A nanobody against a DUF4365 domain from Rhizobiaceae

The surface covered by this nanobody lay across a helix near the target's C terminus and a neighbouring stretch of β-strand. On the helix, leucines and alanine mixed with polar and acidic side chains, while the strand offered a small nonpolar patch and exposed backbone. The target was a DUF4365 domain-containing protein from Rhizobiaceae. All structures and outcomes here were computed, not measured, and changes in binding express how a prediction model rated each variant's interface.

Target: MITVSHLQESLSIGYVTATAAAARINLSIKREHDYGVDGTFLAMAQRLQGIDADGNEEYRYVESGTKIDFQLKCTTNWEFRGANVAWKAKAQTYNDLVSRPAYAPLLLVLMCLPKDANDWLSATEQQLILKHCCYYAELTGPTLANENSSKLIEIPRANLLTPDAVLTLLSEMETKLAGMF

Starting nanobody: QVQLVESGGGLVQTGDSLRLSCAASGRTSSINGMGWFRQAPGKERELVAAILWSNGLPYYADFAKGRFTISRDNAKNMLYLRMSSLKPEDTAVYYCAASVNRVGLLRAEYYHYWGQGTQVTVSS

Here is the predicted structure of the unmutated complex.
């Protein structure tokens, strides 16, 4: 029987994997040493490859080169505060999230689980329901000097991680990077 | 198959405004992005502006920012480019293009359907 912490991690990876698949993008989940990056959303596109023997254009599915690194956190200790989801992050986690340069940000993905583990996954013949949802944020600000402290983070509830949200984030990243030249 | 037909090009003077239109027909449900490209004689085709079809999120090339506006009408399958403060440097053939991609809309090789182009000429 796996630990509760490993169960939470596996459920959050399941959420992100299903979301990326529905967005029809590649997902890289890091299996090596954890240095603050848990995975990467990788944009996919169809690119003109050439003309076939019949004169028809041929397209190839490729990674477009646009990507977003993320850190995946899972918690039962969260709450709604009006239009926001509130969560206390450890200082190390917060510092990792705010220390990346603007051209390579680290996206927070927060899986908000119910307190009762019996509510985490419901499976029937008709549907599989994973509660509650992931929310995302790109955090900015100064690092915390005391690495034993914590930081209250508020994430807009509108930042619900959906297939369309992932595609929008990748599109916005692409335009941001194009503007740096 | 998608067909794109541009209209609204012509000869104008420096400082004038012009509105290009693009009518999309055929299997338009597969289109996730559209854009305007232009090509001056002896130059490479370049992006002017792009738009995500679902939510209207636009992108503009640096030369277009503040002067050009891309918009769409989902009900009529129309793409528009309003060009203001036109300069002789804007003289080119303008192409409407459509893509099945949600990302990669800044490069021509990621577009799948192209119009025949409409000439815009800006005189001094």
């Amino acid at each position: 029987m796996i630990t509760v912490s490993h169960l939470q991690e596996s459920l959050s990876i399941g959420y992100v994997t299903a979301t990326a698949a529905a967005a029809r993008i590649n997902l890289s989940i890091k299996r090596e040493h954890d240095y603050g990056v848990d995975g990467t959303f990788l944009a996919m596109a169809q690119r003109l490859q050439g003309i076939d023997a019949d004169g028809n254009e041929e397209y190839r599915y490729v990674e477009s080169g646009t990507k977003i690194d993320f850190q995946l956190k899972c918690t039962t200790n969260w709450e709604f505060r009006g239009a926001n989801v509130a969560w206390k992050a450890k200082a190390q986690t917060y510092n990792d999230l705010v220390s990346r340069p603007a051209y390579a940000p680290l996206l927070l993905v927060l899986m908000c689980l119910p307190k009762d583990a019996n509510d985490w996954l419901s499976a029937t013949e008709q549907q599989l329901i994973l509660k509650h949802c992931c929310y995302y944020a790109e955090l900015t600000g100064p690092t915390l000097a005391n690495e034993n402290s914590s930081k209250l983070i508020e994430i807009p509830r509108a930042n619900l991680l959906t297939p369309d949200a992932v595609l929008t984030l990748l599109s916005e990243m692409e335009t941001k990077l194009a503007g740096m030249f | 198959q998608v067909q794109l037909v541009e209209s609204g090009g012509g000869l104008v003077q420096t400082g004038d405004s012009l509105r290009l239109s693009c009518a999309a027909s055929g299997r338009t449900s597969s289109i996730n992005g559209m854009g305007w490209f232009r090509q001056a004689p002896g130059k490479e085709r370049e992006l002017v502006a792009a738009i995500l079809w679902s939510n209207g999120l636009p992108y503009y090339a640096d030369f277009a920012k503040g002067r050009f506006t891309i918009s769409r009408d989902n009900a009529k399958n129309m793409l528009y480019l309003r060009m203001s403060s036109l300069k002789p440097e804007d003289t080119a053939v303008y192409y409407c293009a459509a893509s099945v991609n949600r990302v990669g809309l800044l490069r021509a090789e990621y577009y799948h359907y192209w119009g025949q182009g409409t000439q815009v000429t800006v005189s001094s």

Residues are numbered sequentially along each chain, without an antibody numbering scheme. At the start, the binder's CDR2 lay against the target helix at S171, E172 and A178, and its CDR3 reached both the helix and the strand around A45 and Q46. Each trial altered the parent, meaning the best design up to that point.

Trial 1 combined Y59R in CDR2 with N101D in CDR3. The binder's Y59 had rested on target A178, and N101 had lain against A45 and Q46, hydrogen bonding to the Q46 backbone. The modelled interaction got weaker, and the variant could not be placed reliably. New charges beside alanines may have been costly, but the two effects could not be separated.

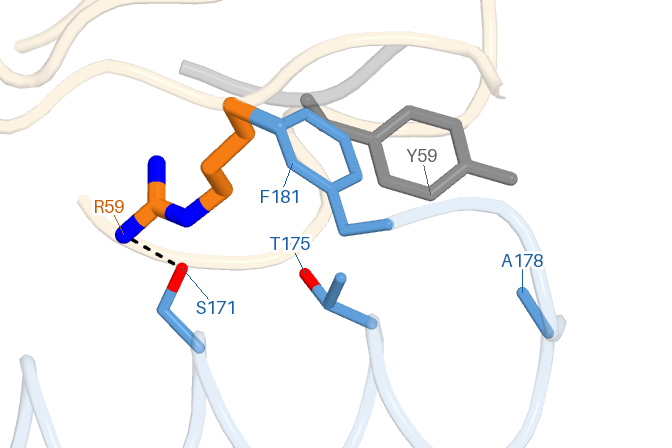
Y59R near target S171, T175, A178 and F181, with the old side chain gray, the new one orange and target residues blue. Only one of the repeated predictions is pictured each time, with dashes for its possible hydrogen bonds; the description keeps to bonds found in a majority of the models.

Trial 2 made three CDR3 changes: L106N, E109Y and Y110H. L106 had touched target E174, E109 had met R47 and bonded backbone to backbone with L48, and Y110 had covered A45, R47 and V62. The result was a much weaker modelled interaction, with no dependable pose. Trading leucine and tyrosine for smaller polar groups plausibly removed useful packing.

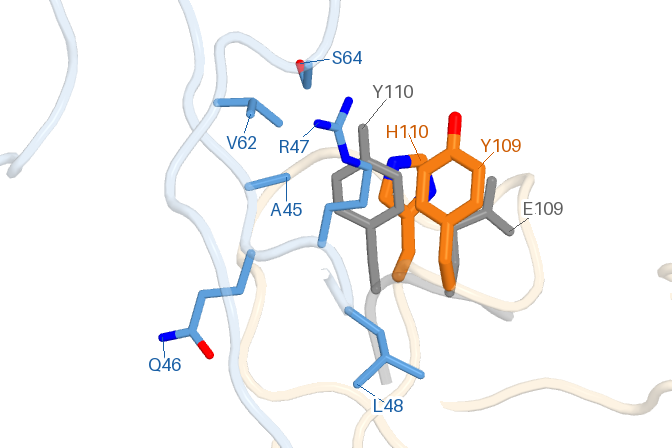
Y110H and E109Y beside target A45, Q46, R47, L48, V62 and S64.

In trial 3, Y59R came with L106S and H112I. The binder's Y59 and L106 had contacted target A178 and E174, and H112 had leaned on the target's own Y59. The modelled interaction weakened sharply and the binding position became uncertain. Three contacts were disturbed together, so none could be singled out.

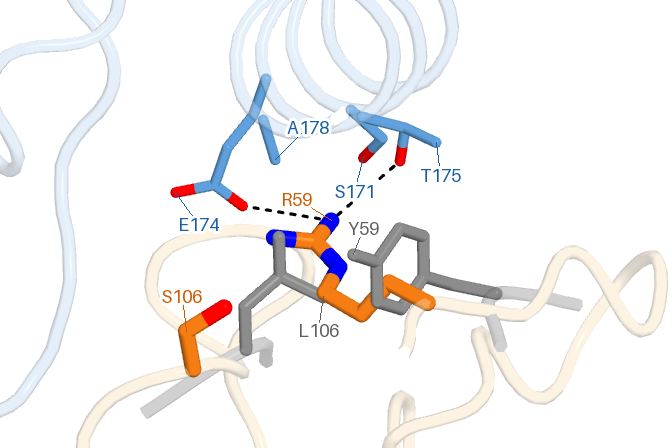
Y59R and L106S with target S171, E174, T175 and A178.

Trial 4 brought together V100Y, E109Y and Y110D. V100 had only grazed target Q46, while E109 lay along R47 and L48 and Y110 spanned A45, R47 and V62. This gave a far weaker modelled interaction and no trustworthy placement. Aspartate would be a poor cover for alanine and valine, although either added tyrosine might also have interfered.

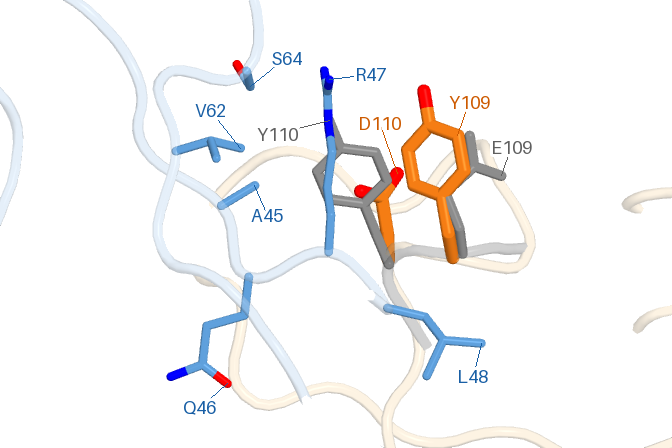
Y110D and E109Y near target A45, Q46, R47, L48, V62 and S64.

Trial 5 paired G104A with L105Y in CDR3. The G104 backbone had hydrogen bonded to target E174, which L105 only brushed. The modelled interaction got stronger, and this variant became the parent. A104 made faint contact with A45, S64 and E174, while Y105 lay against E174 and hydrogen bonded to T175. Elsewhere, binder H112 gained a bond to the Q46 backbone and R102 lost one to S171. Tyrosine's broad ring and hydroxyl probably suited this partly polar surface, though neither change was tested alone.

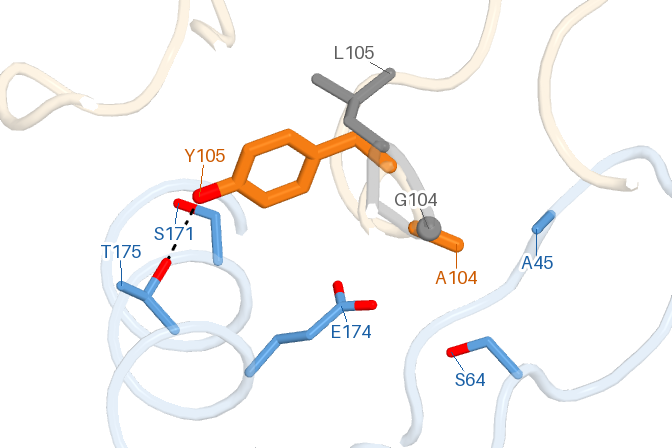
L105Y and G104A among target A45, S64, S171, E174 and T175.

Trial 6 tested N101D by itself, where the asparagine touched target A45 and bonded to the Q46 backbone. Against the new parent, the modelled interaction was weaker, with no reliable pose. Aspartate keeps asparagine's shape but exchanges a hydrogen-bond donor for a negative charge, which this arrangement of the loop may not have accommodated.

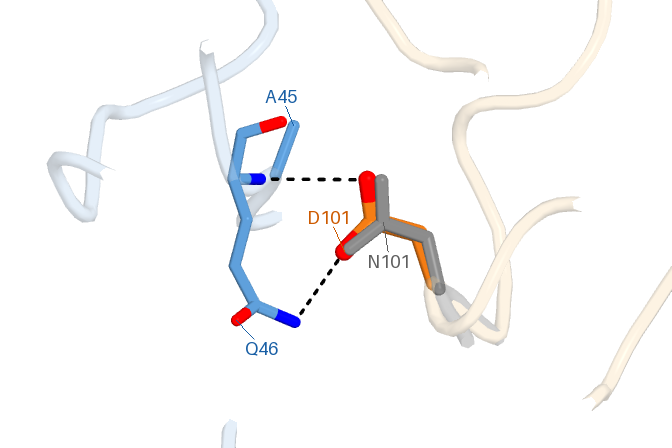
N101D beside target A45 and Q46.

Trial 7 introduced N55L in CDR2, at a residue that skimmed target S171 and E172. The change weakened the modelled interaction. Leucine settled against S171, E172 and T175, but binder Y105 lost its packing with E174. A nonpolar group pressed onto polar residues may have gained too little to offset that loss.

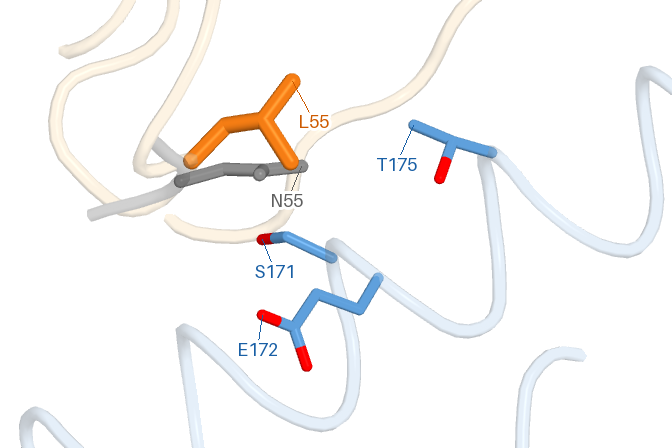
N55L facing target S171, E172 and T175.

Trial 8 altered CDR2 with L52E and Y59P. L52 had lightly touched target S171, and the binder's Y59 had covered T175 and A178. A weaker modelled interaction followed, and the pose was uncertain. Glutamate may have been repelled by the acidic helix, or proline may have removed needed ring contacts and strained the backbone.

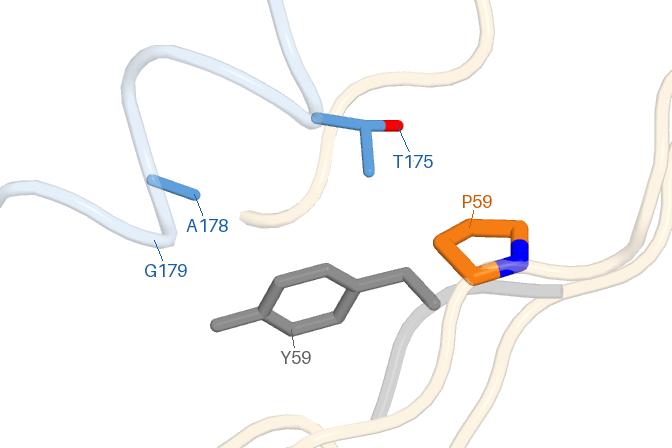
Y59P near target T175, A178 and G179.

Trial 9 made the single change A104L, replacing an alanine that had only glancing contact with target A45, S64 and E174. The modelled interaction grew stronger, and the leucine was carried forward. The L104 backbone hydrogen bonded to S171, and binder L57 gained contact with the same serine, although R102 came near the like charge of target R24. Since the new bond came from the backbone, leucine probably helped indirectly, by reseating the loop.

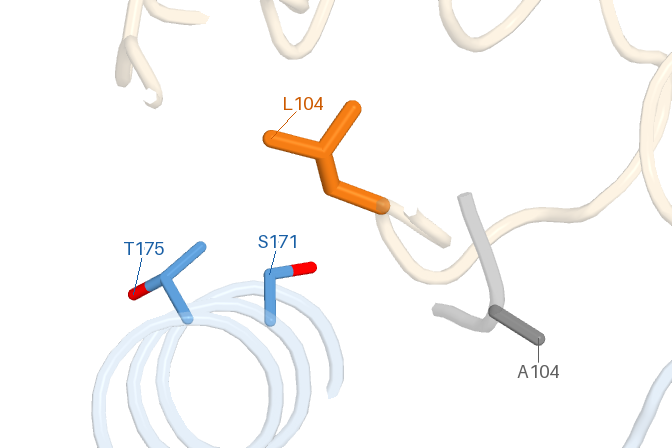
A104L near target S171 and T175, with the old binder laid onto the new pose.

Trial 10 tried L104V at the residue now bonded through its backbone to target S171. The modelled interaction became much weaker. Valine kept that bond and packed against S171, and binder L106 reached A178, but CDR2 lost the contacts of L57 with S171 and E172 and of Y59 with A178. Branching next to the backbone may have shifted CDR3 enough to loosen CDR2 from the helix.

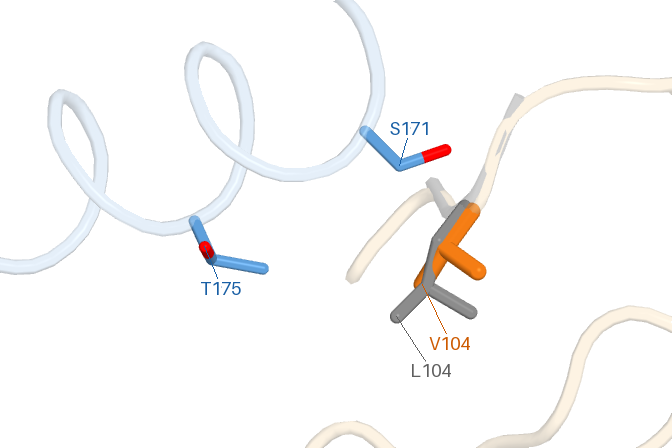
L104V near target S171 and T175.

Trial 11 returned to N101D, now in the parent carrying L104. The asparagine lay against target A45 and Q46 and bonded to the Q46 backbone. This time the modelled interaction was essentially unchanged, and the parent was kept. Aspartate preserved those contacts and binder V100 gained one with Q46, while E109 and Y110 lost their hold on the R47–L48 stretch. The contrast with trial 6 suggested that tolerance of the charge depended on position 104.

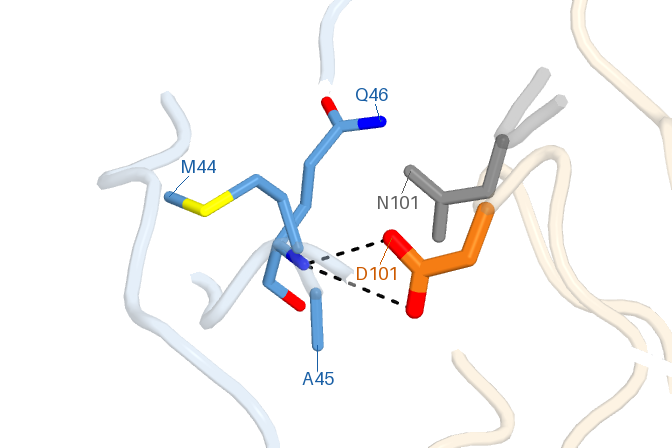
N101D alongside target M44, A45 and Q46.

Trial 12 joined N101D to G33S in CDR1 and P58T in CDR2. Neither G33 nor P58 had touched the target consistently, and N101 held A45 and Q46 as before. Together they made the modelled interaction stronger, and all three passed into the parent. S33 and T58 still made no steady contact, but D101 added a second hydrogen bond to Q46. Binder V100 gained contact with Q46 and Y110 with S64, whereas L106 left E174 and E109 left R47 and L48. Because N101D alone had been neutral, one or both of the other changes presumably contributed, perhaps by adjusting loop shape.

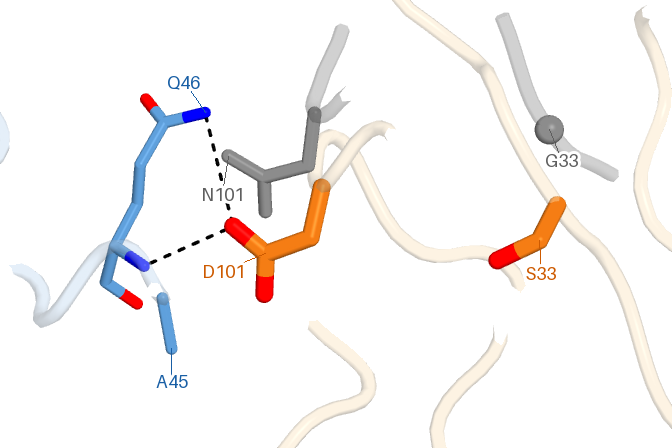
N101D and G33S, with target A45 and Q46.

Trial 13 combined R27H in CDR1 with V100Q and L106Y. R27 had hydrogen bonded to target N56, V100 had packed against Q46 and bonded to it through its backbone, and L106 had rested on T175. The modelled interaction was far weaker, leaving no credible pose. Histidine's shorter reach, glutamine's polarity or tyrosine's bulk could each have been responsible.

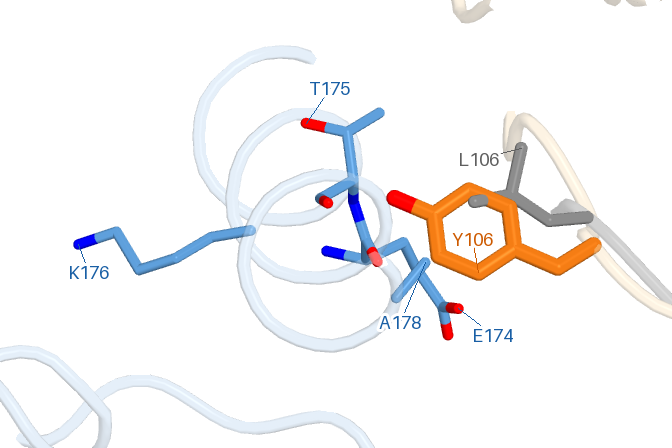
L106Y near target E174, T175, K176 and A178, with the variant laid onto the earlier design's pose.

Trial 14 made D101V, replacing an aspartate that touched target A45 and hydrogen bonded twice to Q46. It greatly weakened the modelled interaction, and the binder could not be positioned with confidence. Valine's side chain cannot form hydrogen bonds, which was the likely cause.

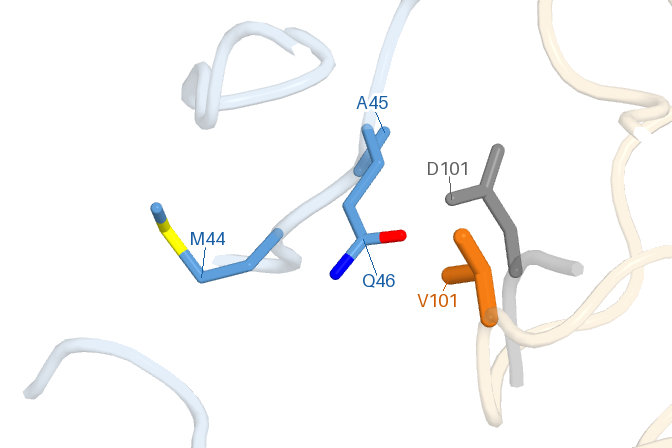
D101V next to target M44, A45 and Q46.

Trial 15 tested D101M at the same contact with target A45 and Q46. Here too the modelled interaction was much weaker. Methionine lay against both residues but formed neither hydrogen bond. Binder L106 regained E174, while V100 lost its packing with Q46 and Y110 with S64. Filling the space evidently did not substitute for polar bonding.

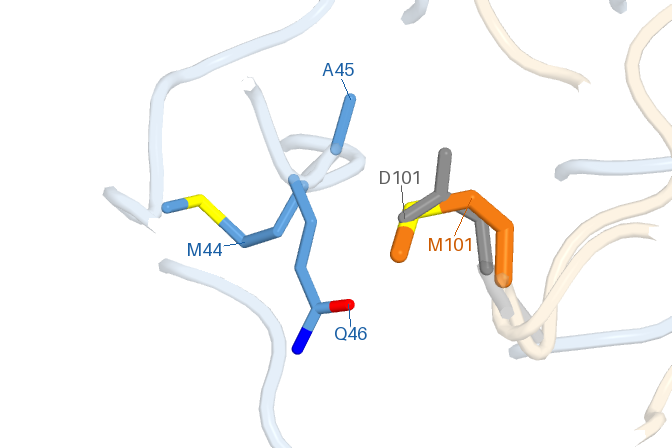
D101M next to target M44, A45 and Q46.

The best design overall came from trial 12 and differed from the start by G33S, P58T, N101D, G104L and L105Y. Its modelled interaction was far stronger than that of the starting nanobody, though its interface was predicted with only moderate confidence.

Final nanobody: QVQLVESGGGLVQTGDSLRLSCAASGRTSSINSMGWFRQAPGKERELVAAILWSNGLTYYADFAKGRFTISRDNAKNMLYLRMSSLKPEDTAVYYCAASVDRVLYLRAEYYHYWGQGTQVTVSS

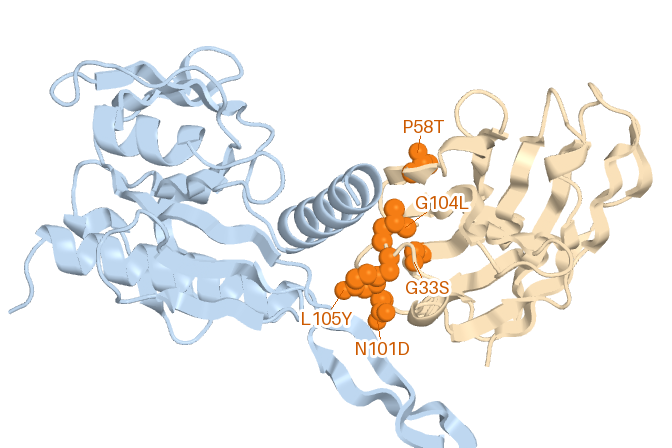
The final complex, with the target pale blue, the binder pale orange and side chains that differ from the start as orange spheres.

Against this target, the predictions favored a CDR3 that held strand and helix together. On the strand, binder position 101 needed a short polar side chain bonding to target Q46, either asparagine or, in a suitable loop, aspartate. Valine and methionine were best avoided there. Binder V100 and H112 also bonded to Q46, and Y110 covered A45 and S64. Tyrosine fitted position 105, where it finally lay against target M44, A45, S64 and E174 and hydrogen bonded to S64 and the M44 backbone.

On the helix, binder R102 and V103 covered target L167 and L170, and position 104 favored leucine over alanine and especially over valine. In CDR2, L57 and Y59 supplied packing, while position 55, which ended up bonded to target T168, favored asparagine over leucine. Every variant that replaced binder Y59, L106 or Y110 had weaker predicted binding, so keeping them was the safer choice, although none was changed in isolation.